Ranking antibody Fv variants against LALA0S15e01816g1_1

The target is LALA0S15e01816g1_1 from Saccharomycetaceae, or possibly one domain of it: MSLFRTLQSRPRIITLFTHDVASKPSTLIMQQLRAGSSDKYEIEVHTKFPTLDQLKYMNGINSAALQAQVPNLSTLLLKDTTYETFNKDLKKCVSLKSWNSSSSLWVDWEKQKLGNDASSIKSALESV

The starting Fv, numbered sequentially along each chain: VH: QVQLVQSGAEVKKPGASVKVSCKASGYTFTKSFIHWVRQAPGQGLEWMGYIEILIGDTKYNEKFKGKATMTSDTSASTAYMELSSLRSDDTAVYYCARSLLENPRRWDYWGQGTTVTVSS VL: DIVMTQSPSTLSASVGDRVTITCKASQSVYSFLAWYQQKPGKAPKLLISDASSLQSGVPSRFSGSGSGTEFTLTISSLQPDDFATYFCQQSRGGRTTFGQGTKLEIK

Modelled complex:
């Protein structure tokens, strides 16, 4: 977490959280991100479960889409930062039923947008 | 052990084409990028482009659009770079380098290079 | 394209010296900067990624710093194995440009 975000130049990052980069939900989202003119943002692929701070931030953006991706969201938001699910490999989170394997999560941190499928990222990139 | 092994040196005449191969081993080829870089004799490094193996997406340095074509064969864990309409100033060493999807800016393994010589 | 300008172009130094190579970008590349070492006839070798992250197996006498448009590679105590050419590389937006290189020679 950057404490001085307002004083430093920083990239616009769109993060794809995925348990499997080769899964169909992930590849469909990635294709939209590559087609959407990557000179306007940087694309990050993340294969570990969000930190508690990230999860709280994302819940404030779109709790419904986040809940669909993270079935035990309400329980996790009550844990401390050291709880083992945070930063855990998403493949393991799928087997522990903490991560939905039928979708992947994209987050535009600067524009405060989030979704879990290709149509939502396509819509988000078009509305800029 | 991660390894990138490139095809051997090529001597070509102007106007010909050349296809350089880069065979990957020791990691999951589909979850990576292959970047192509050239180095003319006595000169620095010049990025030519990349291919994202999993989805087949390519990005080219504008200088090489229409000149270079980057492809892959996932069943052979091999990336290719073809140069068309060769000129004498295409004489260079051509390198491949990989990065992983999770860390695409970290080019941690490079091929040994392929020398392409274009002379009349 | 983002132009990367290295200085100096050639640097003469002795074993044990502290050396510094700089790289300037024509516009911000954030922290998306890597340093490579290249010896004659060999492929480049990654030393540092993300401006300051030392690659596994690279001696700790190598360090990188900077962000935005100015970056530095430092070798704290030069060893015989360190005489080579050094390149910086930016990768903003998935597009890469290299500095022109710095040849580090024995004095």

All structures and binding effects here are computed, so however plausible, they remain unmeasured predictions.

Q: The first candidate carries heavy-chain L54H+R105K and light-chain Y30T+R92Y. In its parent, the starting Fv, Leu54 rests against target Ala22 and Thr27, Tyr30 covers target Ser9, Arg10 and Pro11, and both arginines graze target Glu42. How should it rank against the parent?

A: Far below it in predicted binding. No reliable pose emerges, so contacts cannot show which mutation is responsible.

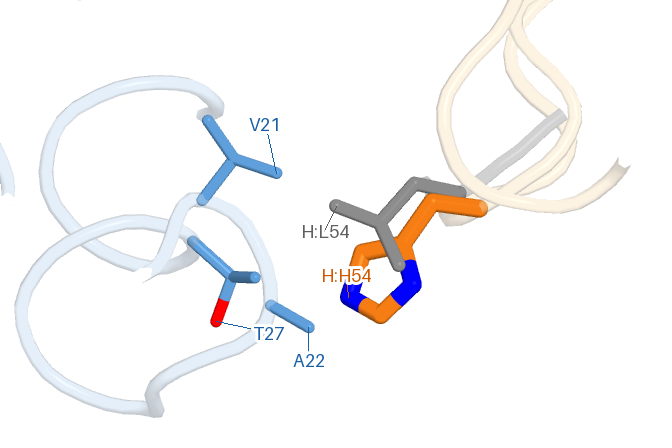
Heavy-chain L54H laid onto the parent's pose near target Val21, Ala22 and Thr27, with the old side chain gray, the new one orange and target residues blue. The close-ups each come from a single predicted structure, whose polar contacts are dashed; only those that persist from model to model count as bonds in the text.

Q: Light-chain F32S replaces a ring lying against target Pro11 and Glu42. Does binding improve?

A: No, predicted binding declines sharply, and the Fv cannot be placed with confidence. A small, polar serine probably cannot replace the broad contact between an aromatic face and a proline ring.

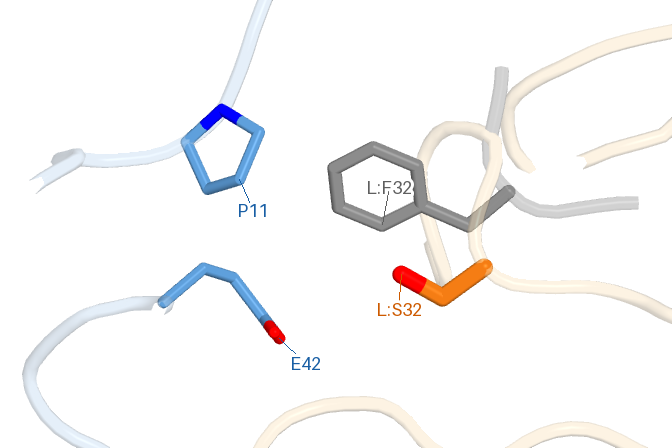
Light-chain F32S beside target Pro11 and Glu42.

Q: Heavy-chain K31H is combined with light-chain Y30M+F32K+R92K. Lys31 forms a salt bridge with target Asp20 and touches target Val21, though it lies near the like-charged target Lys91. The light-chain residues meet target Ser9 to Pro11 and Glu42. Is this candidate stronger or weaker than the parent?

A: Much weaker in the prediction, with no dependable pose. Losing a salt bridge and both rings around target Pro11 could explain it, but the effects cannot be separated.

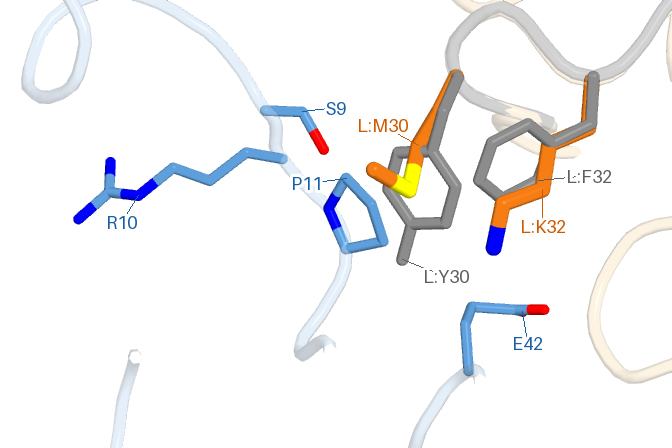
Light-chain Y30M+F32K laid onto the parent's pose near target Ser9, Arg10, Pro11 and Glu42.

Q: Take heavy-chain K31E+F33E+E102S with light-chain F32Y. Lys31 pairs with target Asp20, Phe33 brushes target Arg34, Glu102 just reaches target Val45 and Thr47, and Phe32 sits on target Pro11 and Glu42. Do these mutations impair binding?

A: Yes, modelled binding is severely impaired, and the pose is uncertain. A glutamate facing target Asp20 may turn attraction into repulsion, although the other mutations could contribute.

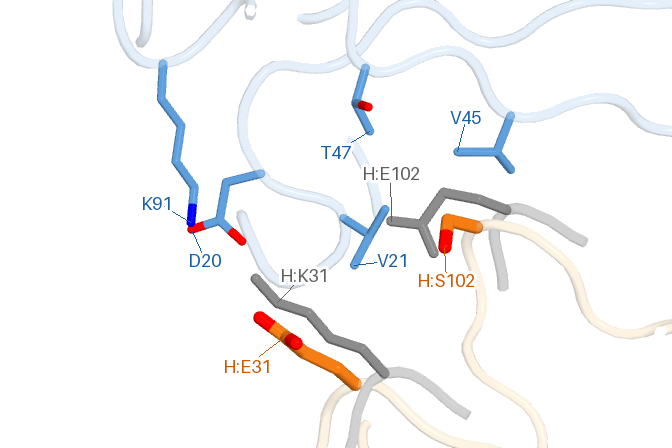
Heavy-chain K31E+E102S with target Asp20, Val21, Val45, Thr47 and Lys91.

Q: Heavy-chain L101I changes a CDR-H3 leucine that touches target Val21. Is it likely to strengthen binding?

A: Yes, predicted binding improves. Ile101 keeps target Val21 and also reaches target Val45. Branching closer to the backbone seems to fit these nonpolar neighbors better. This candidate becomes the parent.

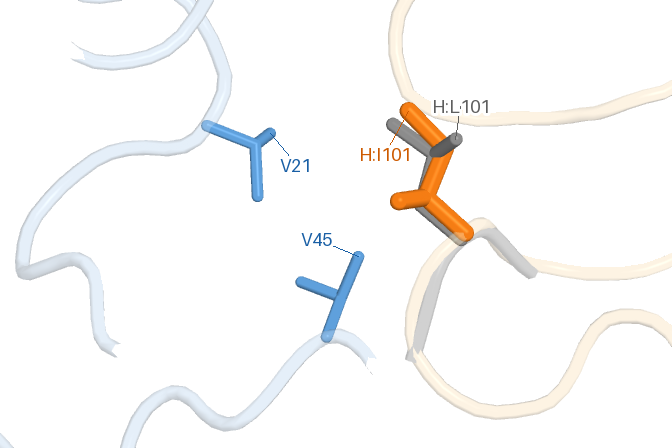
Heavy-chain L101I with target Val21 and Val45.

Q: Next comes heavy-chain L54F+E102Y with light-chain Y30L+R92L. Leu54 contacts target Ala22 and Thr27, Glu102 now leans on target Thr47, Tyr30 covers target Ser9 to Pro11, and Arg92 skims target Glu42. Where should this candidate rank?

A: Far below the parent in computed binding, with no trustworthy pose. The larger heavy-chain rings may crowd the interface, or the light-chain ring may be missed.

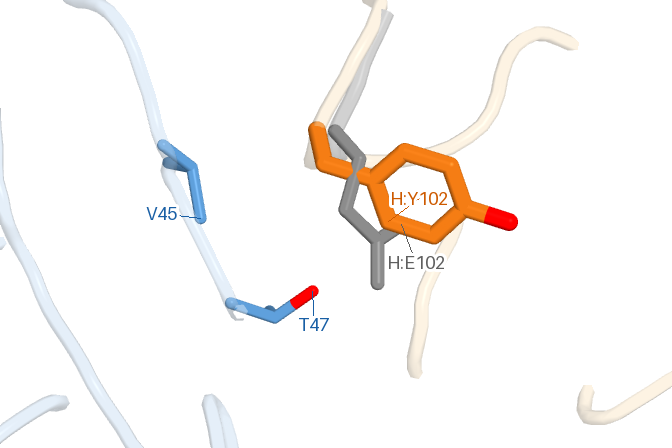
Heavy-chain E102Y laid onto the parent's pose near target Val45 and Thr47.

Q: Consider heavy-chain E52F+I101L with light-chain F32W+G93L. Glu52 forms a salt bridge with target Arg34, Ile101 touches target Val21 and Val45, Phe32 meets target Pro11 and Glu42, and the Gly93 backbone hydrogen-bonds to that same glutamate. Is binding better than the parent's?

A: Yes, predicted binding improves greatly. Heavy-chain Phe52 lies against target Arg34, which gains a hydrogen bond from heavy-chain Tyr50 and a salt bridge from heavy-chain Asp57. Light-chain Leu93 keeps the backbone bond and adds packing against target Asp39, Tyr41 and Glu42. The Fv's Leu101 and Trp32 retain their predecessors' partners, while heavy-chain Ile55 loses target Arg34 and light-chain Tyr30 loses target Ser9.

The gain plausibly comes from filling space beside the former glycine and surrounding the arginine with both a ring and polar partners, though no mutation is isolated. All four pass into the new parent.

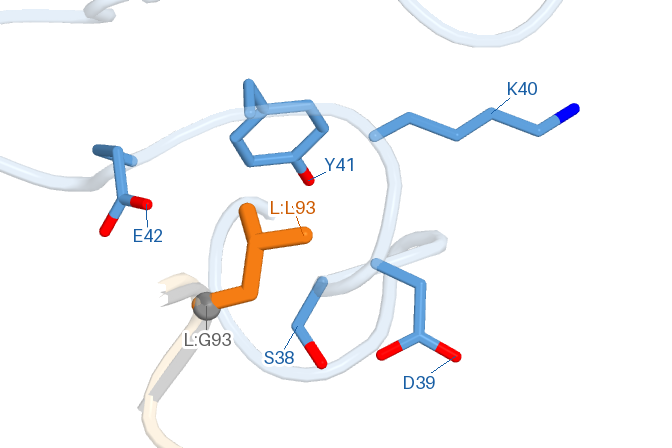
Light-chain G93L with target Ser38, Asp39, Lys40, Tyr41 and Glu42.

Q: Heavy-chain L101I and light-chain W32F reverse two of those mutations. Leu101 contacts target Val21 and Val45, and Trp32 contacts target Pro11 and Glu42. Is the result a stronger or weaker binder?

A: Stronger, by prediction. Both positions keep the same partners, so the contacts do not explain the gain. The earlier benefit of isoleucine suggests a better fit again, while the share owed to phenylalanine is unknown. This becomes the parent, retaining heavy-chain Phe52 and light-chain Leu93.

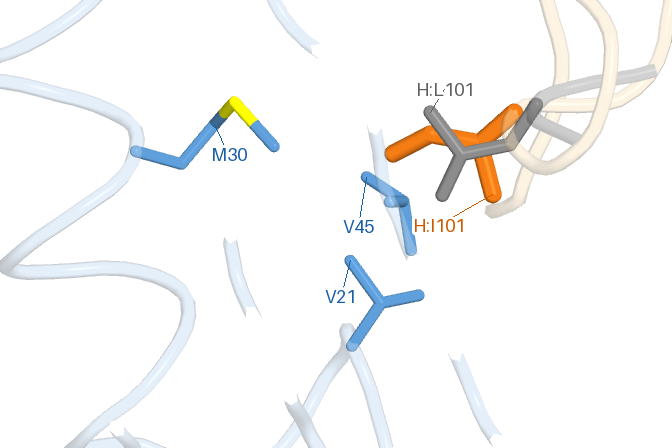
Heavy-chain L101I with target Val21, Met30 and Val45.

Q: Light-chain Y30R+L93F replaces the tyrosine on target Arg10 and Pro11 and the leucine on target Asp39, Tyr41 and Glu42. Does this harm binding?

A: Yes, expected binding falls steeply, and no convincing pose is found. The new arginine might be repelled by target Arg10, and phenylalanine might be too bulky for the leucine's place.

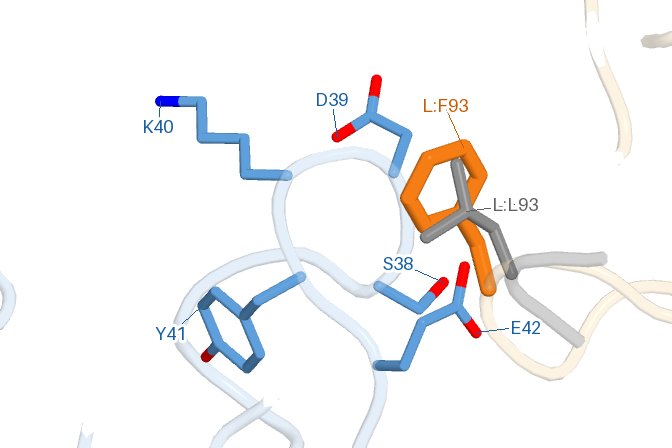
Light-chain L93F with target Ser38, Asp39, Lys40, Tyr41 and Glu42.

Q: Heavy-chain E102V accompanies light-chain F32Y. Glu102 lightly touches target Val45 and Thr47, while Phe32 rests on target Pro11 and Glu42. Is the pair likely to strengthen binding?

A: No, it is predicted to weaken binding greatly. The Fv adopts another pose, with its Val102 against target Ile13 and Trp109 and backbone-bonded to target Gln54, and its Tyr32 against target Asn87. New contacts need not mean a better interface. Both candidates containing F32Y fare badly, hinting that the hydroxyl fits poorly, but neither tests it alone.

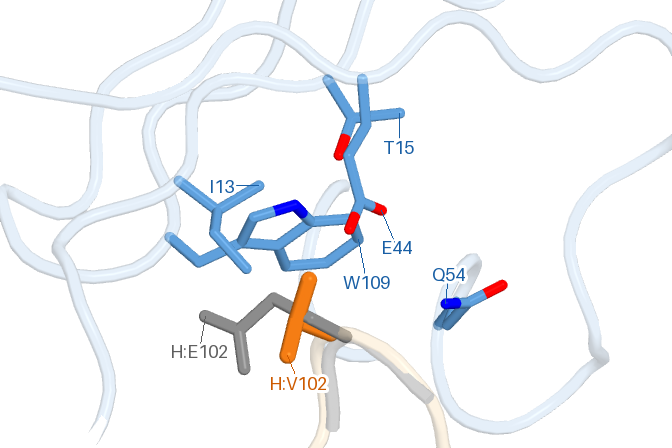
Heavy-chain E102V, with the parent laid onto the candidate's pose, near target Ile13, Thr15, Glu44, Gln54 and Trp109.

Q: Heavy-chain D57E lengthens an aspartate that touches target Arg34 and forms a salt bridge with it. How should this rank against the parent?

A: About level in predicted binding. Glu57 preserves both interactions, and heavy-chain Ile55 regains contact with target Arg34. Either length of acidic side chain appears to serve. The parent keeps aspartate.

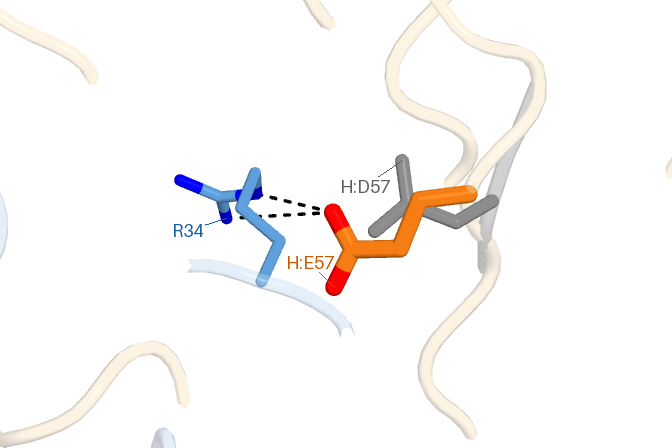
Heavy-chain D57E beside target Arg34.

Q: Light-chain Y30F removes the hydroxyl from the ring on target Arg10 and Pro11. Does binding improve?

A: No, modelled binding is on a par, and the parent stays. Phe30 covers target Ser9, Arg10 and Pro11, suggesting that the ring does the work and the hydroxyl is dispensable.

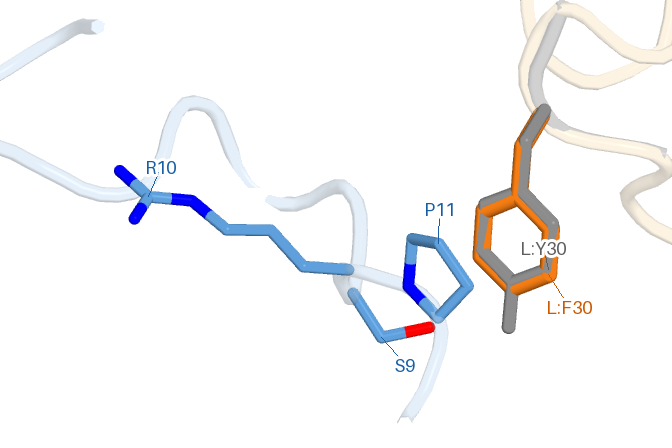
Light-chain Y30F with target Ser9, Arg10 and Pro11.

Q: Heavy-chain L54M is paired with light-chain L93N. Leu54 now sits against target Val21 and Ala22, and Leu93 against target Asp39, Tyr41 and Glu42. Is this candidate stronger or weaker?

A: Weaker in the prediction, with a shifted pose. Met54 keeps only target Val21. Asn93 touches target Asp39, hydrogen-bonds to its backbone and retains the bond to target Glu42, but no longer packs against target Tyr41 or Glu42. Heavy-chain Asp57 and Arg105 lose their salt bridges to target Arg34 and Glu42, respectively. The added hydrogen bond apparently cannot repay these losses.

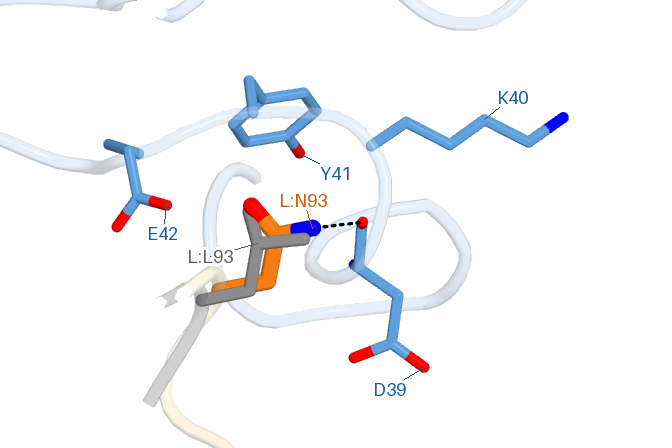
Light-chain L93N with target Asp39, Lys40, Tyr41 and Glu42.

Q: Take heavy-chain F52M+I55Y+I101T with light-chain F32E. Phe52 contacts target Met30 and Arg34, Ile55 target Met30 and Gln31, Ile101 target Val21 and Val45, and Phe32 target Pro11 and Glu42. Is binding impaired?

A: Yes, computed binding is weaker, and the pose changes. Heavy-chain Tyr55 hydrogen-bonds to target Val21, Thr27 and Arg34, and heavy-chain Thr101 to target Asp20 and Val21. However, heavy-chain Met52 only grazes target Val21 and Met30, and light-chain Glu32 lies near target Glu44. Lost nonpolar packing and charge repulsion probably outweigh the new bonds.

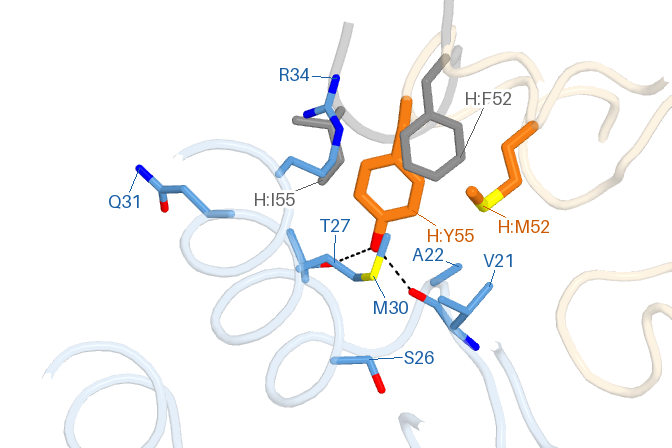
Heavy-chain F52M+I55Y with target Val21, Thr27, Met30, Gln31 and Arg34.

Q: Light-chain Y30M puts a flexible chain in place of the ring on target Arg10 and Pro11. Is stronger binding likely?

A: No, predicted binding weakens. Met30 touches only target Pro11, light-chain Phe32 loses that proline, and heavy-chain Arg105 loses its salt bridge to target Glu42. Since phenylalanine is tolerated here, a flat ring seems to help hold neighboring contacts in place.

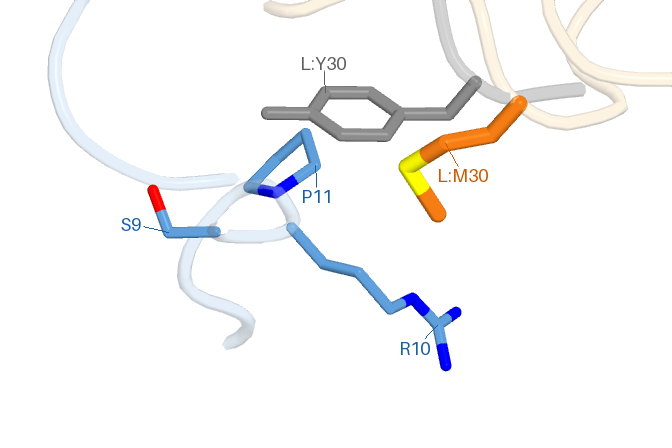
Light-chain Y30M with target Ser9, Arg10 and Pro11.

Q: Light-chain Y30I+F32P changes the two residues that together cover target Arg10, Pro11 and Glu42. Where does this candidate rank?

A: Far below the parent in predicted binding, without a reliable pose. This agrees with the cost of removing either ring alone, and proline may also distort CDR-L1.

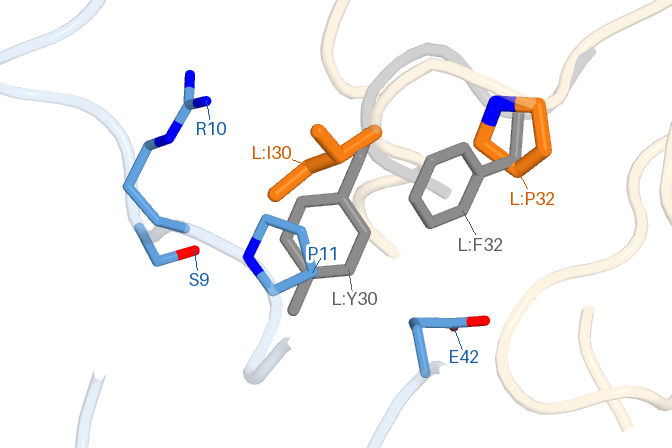
Light-chain Y30I+F32P laid onto the parent's pose near target Ser9, Arg10, Pro11 and Glu42.

The best design overall is the eighth candidate, predicted to bind far better than the start, from which it differs by heavy-chain E52F+L101I and light-chain G93L: VH: QVQLVQSGAEVKKPGASVKVSCKASGYTFTKSFIHWVRQAPGQGLEWMGYIFILIGDTKYNEKFKGKATMTSDTSASTAYMELSSLRSDDTAVYYCARSLIENPRRWDYWGQGTTVTVSS VL: DIVMTQSPSTLSASVGDRVTITCKASQSVYSFLAWYQQKPGKAPKLLISDASSLQSGVPSRFSGSGSGTEFTLTISSLQPDDFATYFCQQSRLGRTTFGQGTKLEIK

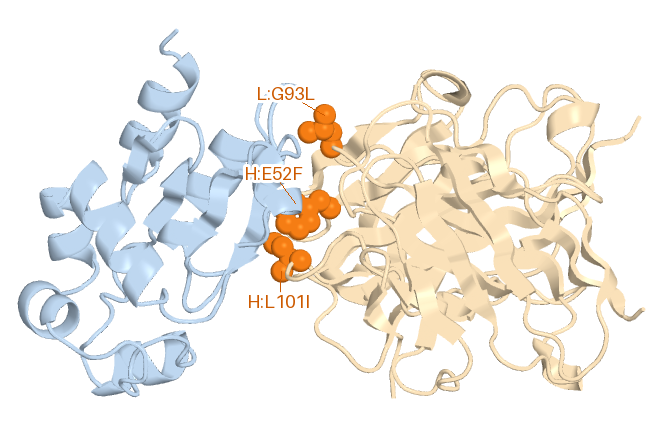
The whole final complex, with the target pale blue, the Fv pale orange and side chains that differ from the start as orange spheres.

In the light chain, the predictions favor aromatic rings around target Pro11: tyrosine or phenylalanine at position 30, and phenylalanine at 32, where tryptophan also appears in an improved candidate. Leucine at 93 adds packing against target Asp39, Tyr41 and Glu42 while keeping a backbone hydrogen bond, although it is never tested alone.

In the heavy chain, they favor isoleucine at 101 against target Val21 and Val45, with nonpolar residues at 54 and 55 covering target Val21, Ala22, Met30 and Gln31. Target Arg34 is best met by heavy-chain Phe33, Tyr50 and Phe52 as a group, plus either acidic residue at 57. Salt bridges complete the modelled interface, joining heavy-chain Lys31 to target Asp20, heavy-chain Lys59 and light-chain Arg95 to target Asp39, and heavy-chain Arg105 to target Glu42.

The predictions most clearly disfavor removing either light-chain ring. More tentatively, because the evidence comes from combined mutations, they argue against tyrosine at light-chain 32, placing like charges together, and trading fitted nonpolar contacts for extra hydrogen bonds.